# Fitting a nanobody to a charged helical surface

How does a binder grip a surface that is comfortable in water? This site, on a four-helix bundle protein from Bacillota, mixes glutamates, lysines and amides with a few nonpolar side chains. Any polar group that a binder covers gives up water and needs something in return.

Target sequence: MSESLVIKDFRTLKVWQKANALEQEIGELVKGFPSHEQYRLTDQLIRASRSIGANIAEGNTQLFVKRELFHANSALGSAGECRNHLLTAYQNDYINREQYDAFDKKLIEIIKMLFGYIKVLKSNSDNESDAATNW

Starting nanobody: DVQLQASGGGSVQAGGSLRLSCVASQNIKSFSTVGWYRQVPGSQRERVALIIASSPYYAGSVEGRFTISRDNAKNSIYLQMNNLKPEDSAVYYCRAIDGTIYWGQGTQVTVSS

Co-folded model of the target and the binder:
Amino acid sequence: MSESLVIKDFRTLKVWQKANALEQEIGELVKGFPSHEQYRLTDQLIRASRSIGANIAEGNTQLFVKRELFHANSALGSAGECRNHLLTAYQNDYINREQYDAFDKKLIEIIKMLFGYIKVLKSNSDNESDAATNW
Amino acid sequence: DVQLQASGGGSVQAGGSLRLSCVASQNIKSFSTVGWYRQVPGSQRERVALIIASSPYYAGSVEGRFTISRDNAKNSIYLQMNNLKPEDSAVYYCRAIDGTIYWGQGTQVTVSS
């Protein structure tokens, strides 16, 4: 017996809110990068930062726990990619040590929240049948 | 739940100065990005000045004339505006980010020639 479907609002998720705020901050940070990076490091960092929230939102919309887990893991990967690009920006002196540490700390916080989220999803997947395919 | 209160706007003649203040309802030490934006009616809001983890950034049109600062002990963000020009006339908004994005209400700045 299926239950009625409910439209979830990913904007209520704390991890999404933090990812969204970080995306906005990165958007401002990259404006200080040299223009020759516009289609290189700047573009890569913007895309990676946007992908964190996008994957969280996509996963939250899924009907199947296994699909939600896939997208949550993708968000984790995007957060890791952001950390790499921020390190590259620091190594090229586009951002200073204080900026690098502040942004890396925010990304670590998001990653830890995703770990907890993924842990819950894995527990649910282990305990439930994948019966939603009958919808 | 963080409220930002912007003040210090007013009318001034060209060449004059104004100091804008933005007071937060709670501690702002955790805000890695704080700043000021401005808006002229019929236009999109534009960035004026930001502090990102202690480093200030300015729009080209205000660089050398405006100075942004923050005082964490007073939970305040400031914009010192010197050598004001008529094109600086706008509603000025403060913004702060700490995992949530907060906006203050605007304060009107009018510069007459």

Residues are numbered sequentially along each chain, without an antibody numbering scheme. All structures and binding outcomes here are computed, and none has been checked by experiment. Each step makes one or two swaps in the template, meaning the best nanobody so far, and is judged against it.

## Around the target's glutamates

With S to A at position 32 and I to D at position 97, does the variant lose or gain affinity? It loses a great deal of predicted affinity, and no reliable pose emerges. In the template, S32 of CDR1 hydrogen-bonds to target E25 and K106, while I97 of CDR3 rests against that same glutamate. Alanine lacks the hydroxyl, and aspartate would bring one acid close to another. Either could be responsible.

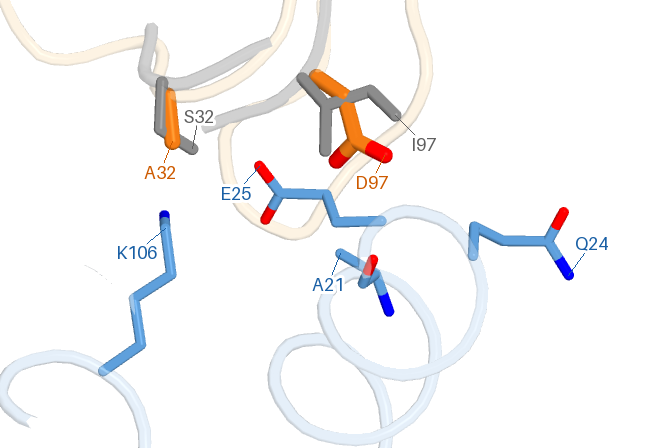
S to A at position 32 and I to D at position 97, overlaid on the earlier pose near target E25 and K106, with old side chains gray, new ones orange and target residues blue. Each close-up shows one of several predicted models, with close polar atoms joined by dashes; the description keeps to bonds found in a majority of the models.

What happens to binding with S to T at position 54 and I to D at position 97? Predicted binding gets much weaker, again without a trustworthy pose. Threonine keeps the hydroxyl that binder S54 offers target E98, so it looks the milder swap. Suspicion falls on the recurring aspartate beside target E25, though it is never tested alone.

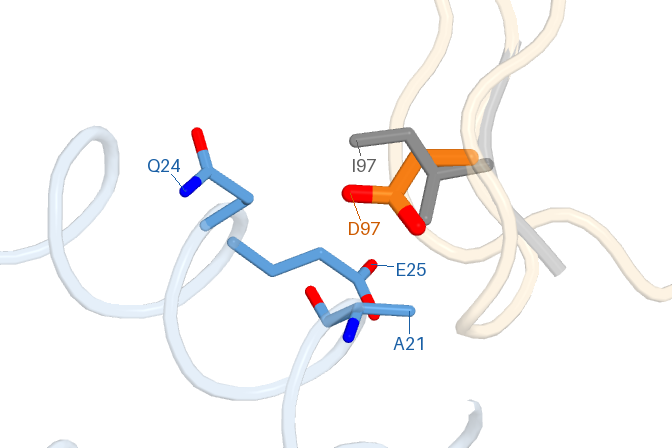
I to D at position 97, overlaid on the earlier pose beside target A21, Q24 and E25.

Do A to G at position 53 and T to E at position 100 give better affinity than the template has? No, the computed affinity is far poorer, and the binder's placement becomes uncertain. Binder A53 lies against target E98 and Q99, while binder T100 only grazes target A21. Glycine removes a methyl group and may loosen CDR2, but the added charge could also matter.

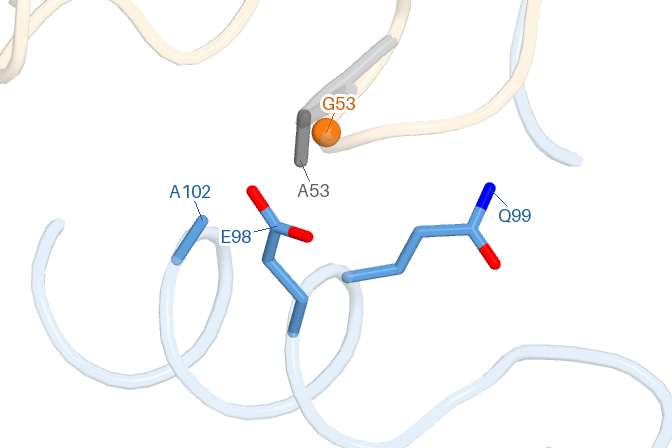
A to G at position 53, with target E98, Q99 and A102.

Is the interaction likely to be reinforced by S to Y at position 55? No, it is predicted to be undermined. Binder S55 hydrogen-bonds to N96 in a target loop, whereas tyrosine merely brushes target N96 and Q99. Binder R47 also stops packing against target K31. Both side chains carry a hydroxyl, but tyrosine probably holds it too far out to make the same bond.

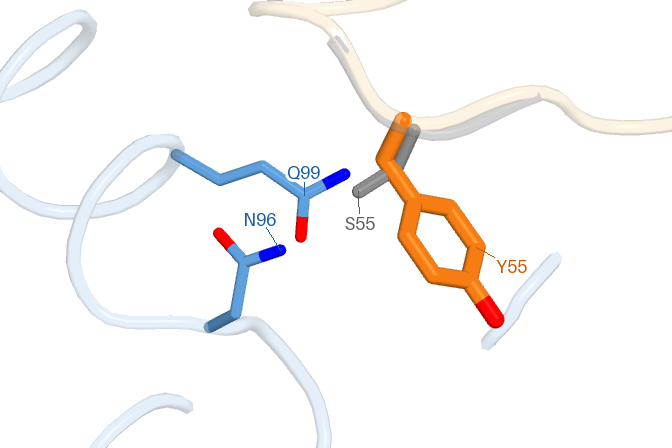
S to Y at position 55, with target N96 and Q99.

Would D to R at position 98 improve our hit? No, it is a major predicted setback, leaving no dependable model of the complex. Binder D98 makes only glancing contact with target K106. Even so, reversing the charge near a lysine could turn attraction into repulsion, and arginine needs more room.

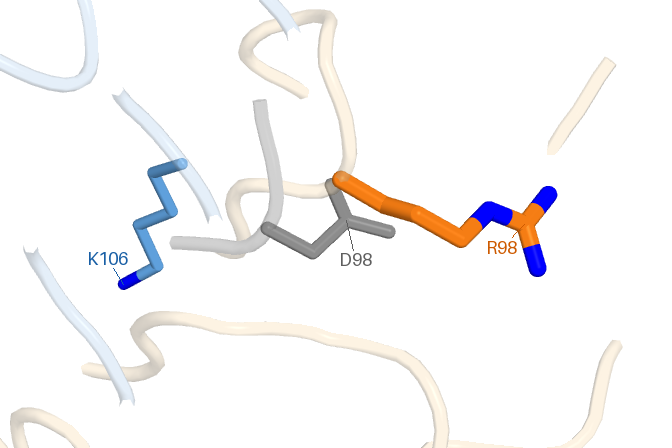
D to R at position 98, with target K106.

Does a variant with S to D at position 55 and R to K at position 95 gain or lose affinity? Its predicted affinity falls sharply, and it cannot be placed with confidence. The template's S55 bonds to target N96, and its R95 forms a salt bridge with target E28. Aspartate adds an acid near target E98, while lysine keeps the positive charge but lacks arginine's broad hydrogen-bonding head. Their effects cannot be separated.

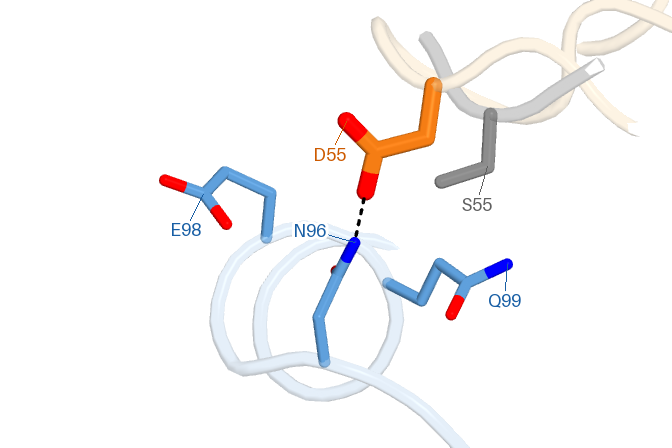
S to D at position 55, with target N96, E98 and Q99.

Is affinity lost or gained with I to T at position 52 and I to E at position 97? Much is lost in the prediction, which settles on no clear pose. Binder I52 nestles against target E28, L29 and F103, and its backbone bonds to target Q99. Threonine is smaller and more polar, a doubtful match for that partly greasy patch. Glutamate at binder position 97 again puts an acid by target E25, so both swaps are suspect.

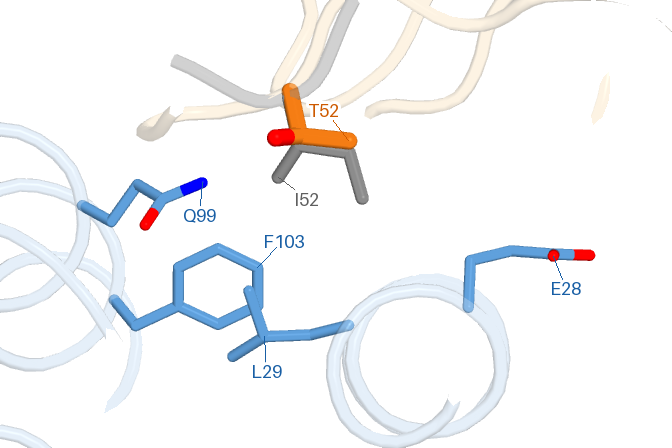
I to T at position 52, overlaid on the earlier pose among target E28, L29, Q99 and F103.

## CDR3 and the helix it faces

What happens to binding if we go with G to D at position 99 and T to Y at position 100? Predicted binding improves, and this variant becomes the template. Binder G99 only skims target Q17, K18 and A21, whereas D99 packs against K18 and forms a salt bridge with it, despite the like charge of target E109 nearby. Binder Y100 leans on target Q17, and the backbone of binder D98 gains a hydrogen bond to target K106. This step alone cannot divide the credit.

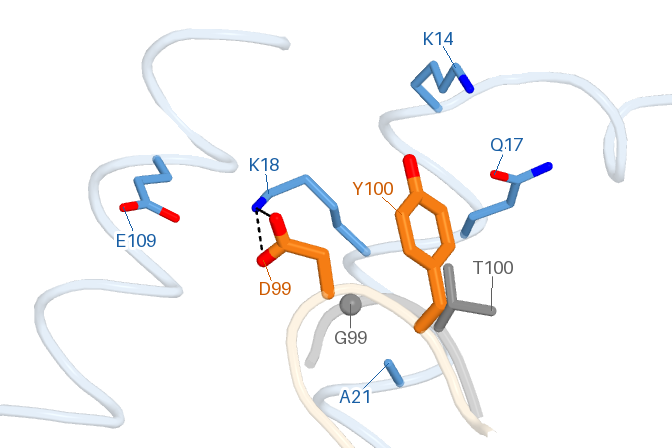
G to D at position 99 and T to Y at position 100, with target Q17, K18, A21 and E109.

Does I to K at position 101 give this binder better affinity? No, predicted affinity is far poorer, with no convincing pose. Binder I101 covers target A21 and Q24, neither of which offers a negative charge. Lysine probably sacrifices a snug nonpolar fit and has no partner to repay its loss of water.

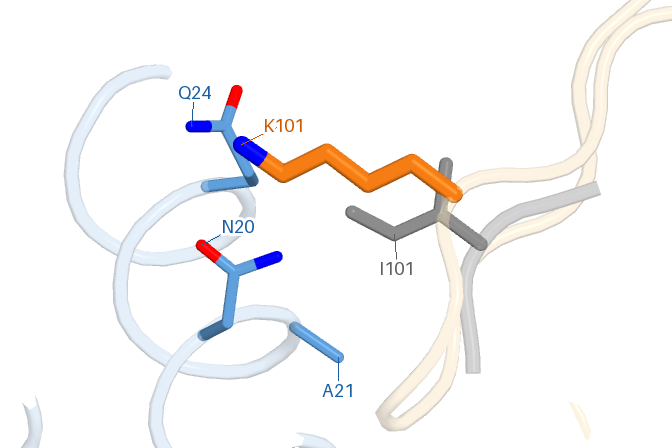
I to K at position 101, overlaid on the earlier pose by target N20, A21 and Q24.

Are L to Y at position 50 and R to H at position 95 likely to reinforce the interaction? No, they are predicted to undermine it badly, and the pose is unresolved. Both template residues meet target E28, L50 by packing and R95 through a salt bridge. Histidine is shorter than arginine and mostly neutral, while tyrosine may crowd the space that leucine fills.

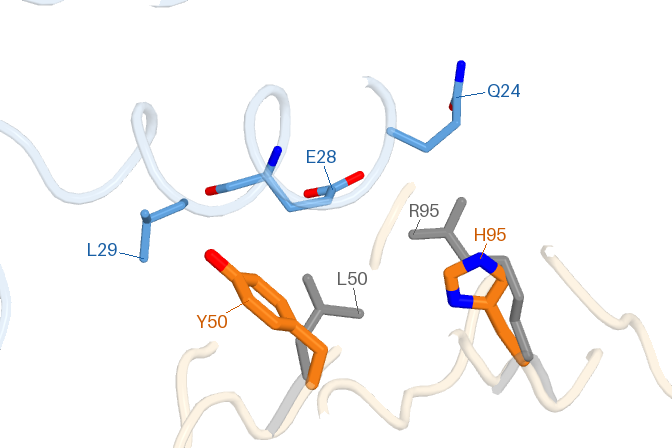
L to Y at position 50 and R to H at position 95, overlaid on the earlier pose near target Q24, E28 and L29.

## CDR2 and the flanks of the site

Would A to G at position 53 with S to R at position 54 improve our hit? No, the computed result is a large setback. Binder R54 replaces serine's hydrogen bond to target E98 with packing and a salt bridge, but G53 gives up alanine's packing on target E98 and Q99. Glycine here has now featured in two large losses, which suggests, without proving, that alanine matters. A new salt bridge does not guarantee a better design.

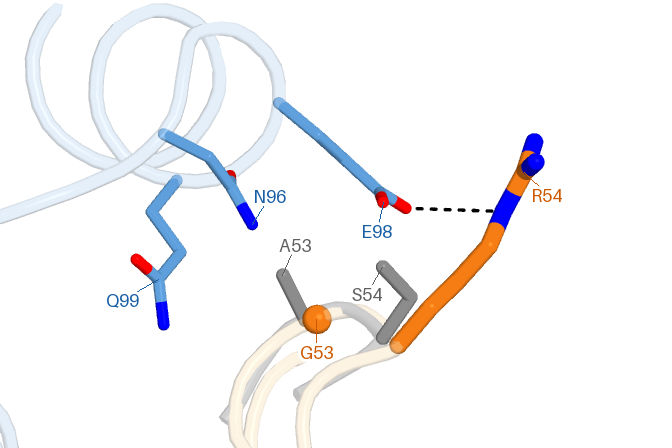
A to G at position 53 and S to R at position 54, with target N96, E98 and Q99.

Does the variant with S to T at position 32 and S to G at position 54 gain or lose affinity? It gains predicted affinity and takes over as the template. Where binder S32 hydrogen-bonds to target E25 and K106, T32 packs against both and reaches target F103. Binder G54 gives up the bond to target E98 and has no lasting contact. Threonine's extra methyl is a plausible source of the gain, though glycine may help by relaxing the loop.

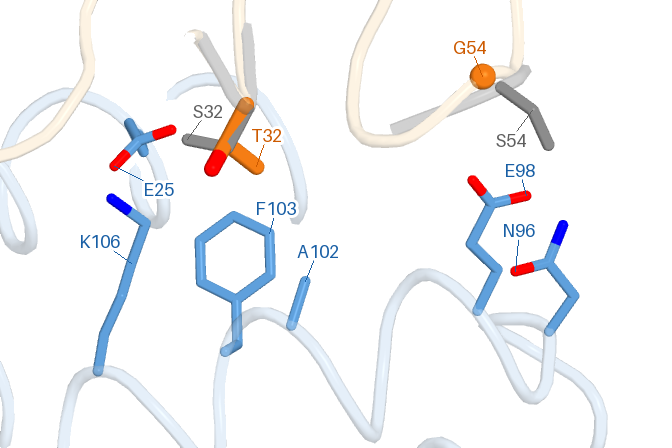
S to T at position 32 and S to G at position 54, with target E25, E98, F103 and K106.

With Y to N at position 100, is affinity lost or gained? It is gained, according to the prediction, and N100 joins the template. Tyrosine lies against target Q17, while asparagine only lightly touches target Q17 and A21. The contacts do not explain this gain, but the ring's packing is evidently dispensable.

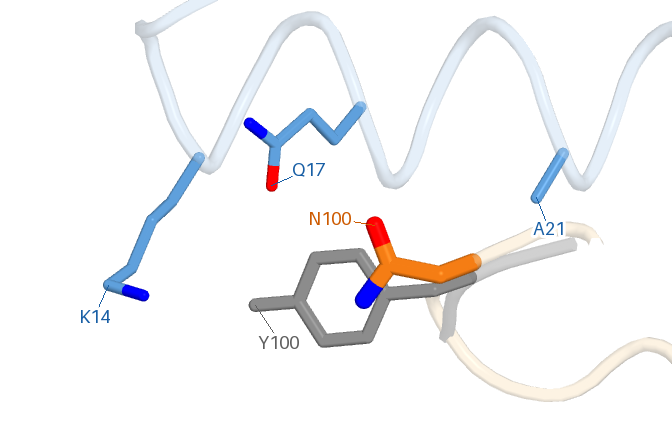
Y to N at position 100, with target K14, Q17 and A21.

What happens to binding with L to Y at position 50 and Y to S at position 57? Modelled binding gets weaker. Binder Y50 still packs against target E28, but S57 no longer makes tyrosine's hydrogen bond to target Q99, presumably because it is too short. Binder T32 also loses target F103, and binder R47 loses a hydrogen bond to the backbone of target E28. Either swap might have nudged the interface.

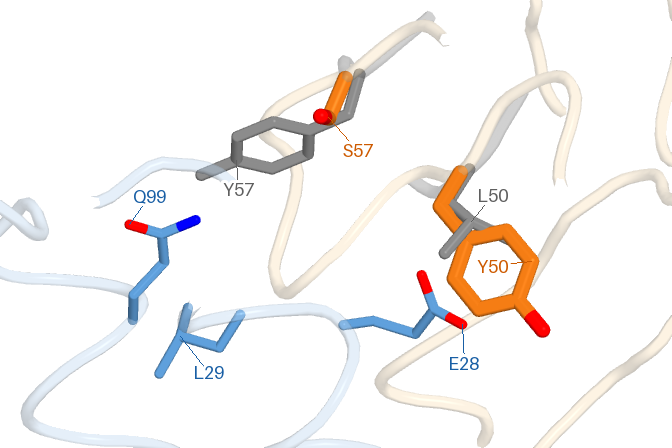
L to Y at position 50 and Y to S at position 57, with target E28, L29 and Q99.

## CDR3 and its neighbours

Do N to F at position 100 and I to L at position 101 give better affinity than the template has? No, far poorer affinity is predicted. Binder F100 rests on target Q17, and L101 covers target A21 and Q24 as isoleucine does. Yet hydrogen bonds disappear between binder R95 and target Q24, and between the backbone of binder D98 and target K106. The ring or the altered branching may shift CDR3.

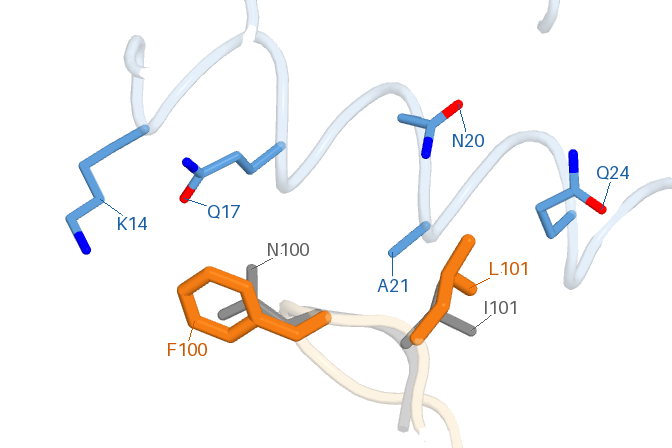
N to F at position 100 and I to L at position 101, with target Q17, A21 and Q24.

Is the interaction likely to be reinforced by T to S at position 33 and D to F at position 98? No, it is expected to be severely undermined. Binder S33 keeps threonine's packing and hydrogen bond with target E25, and F98 keeps the backbone bond to target K106. The visible losses lie elsewhere: binder T32 leaves target F103, and binder R47 loses its packing on target K31 and its bond to the backbone of target E28. As with arginine at position 98, removing the acid near a lysine may hurt, though serine could share the blame.

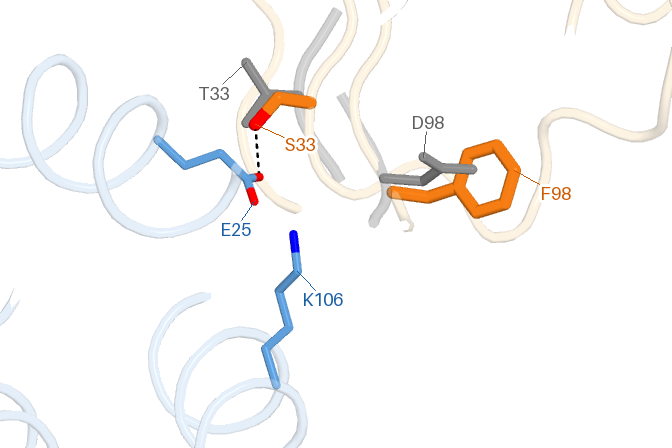
T to S at position 33 and D to F at position 98, with target E25 and K106.

Would D to G at position 99 improve our hit? No, it is a predicted setback, so the template keeps D99. The salt bridge and packing with target K18 give way to faint contacts, and the backbone of binder D98 loses its bond to target K106. This lone reversal shows that the aspartate contributes, probably by pairing with the lysine and steadying the loop.

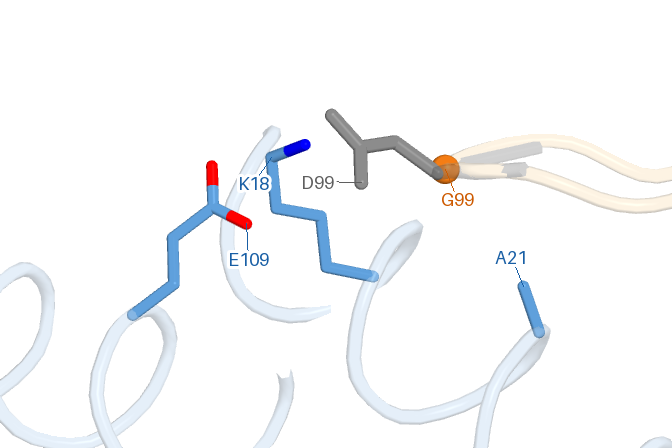
D to G at position 99, with target K18, A21 and E109.

## What this target wants

The best design carries S to T at position 32, S to G at position 54, G to D at position 99 and T to N at position 100. Its predicted binding is far better than that of the starting nanobody, and its interface is modelled with confidence.

Final nanobody: DVQLQASGGGSVQAGGSLRLSCVASQNIKSFTTVGWYRQVPGSQRERVALIIAGSPYYAGSVEGRFTISRDNAKNSIYLQMNNLKPEDSAVYYCRAIDDNIYWGQGTQVTVSS

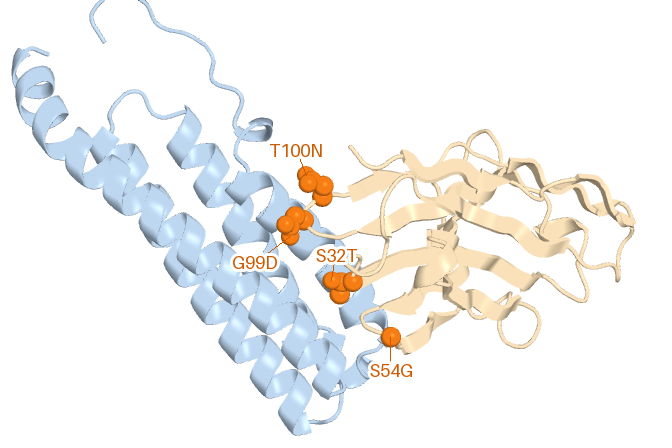
The whole final complex, with the target pale blue, the binder pale orange and side chains that differ from the start as orange spheres.

The predictions favor nonpolar packing surrounded by well-placed polar groups. Binder I52 covers target L29 and F103, while I97 and I101 lie along the stretch from target A21 to E25. Binder T32 combines packing with a hydrogen bond to target K106, and binder T33 does likewise with target E25. Target E28 is met by binder L50 and by framework residues Y37 and R47, while binder R95 ends up bonded to target Q24.

Around the rim, the predictions favor acids at binder positions 98 and 99, near target K106 and K18, and asparagine over tyrosine at position 100. In CDR2, the favored design keeps a small A53 against target Q99, a short hydroxyl at 55 for target N96 and a long-reaching Y57 for target Q99. Position 54 can do without a side chain.

Single swaps argue against tyrosine at binder position 55, arginine at 98, glycine at 99 and lysine at 101. Paired swaps warn, less firmly, against acids at 97, glycine at 53, tyrosine at 50 and replacing R95. On this surface, the predictions favor judging each charge by its immediate neighbours, and each new contact by whether the rest of the interface holds.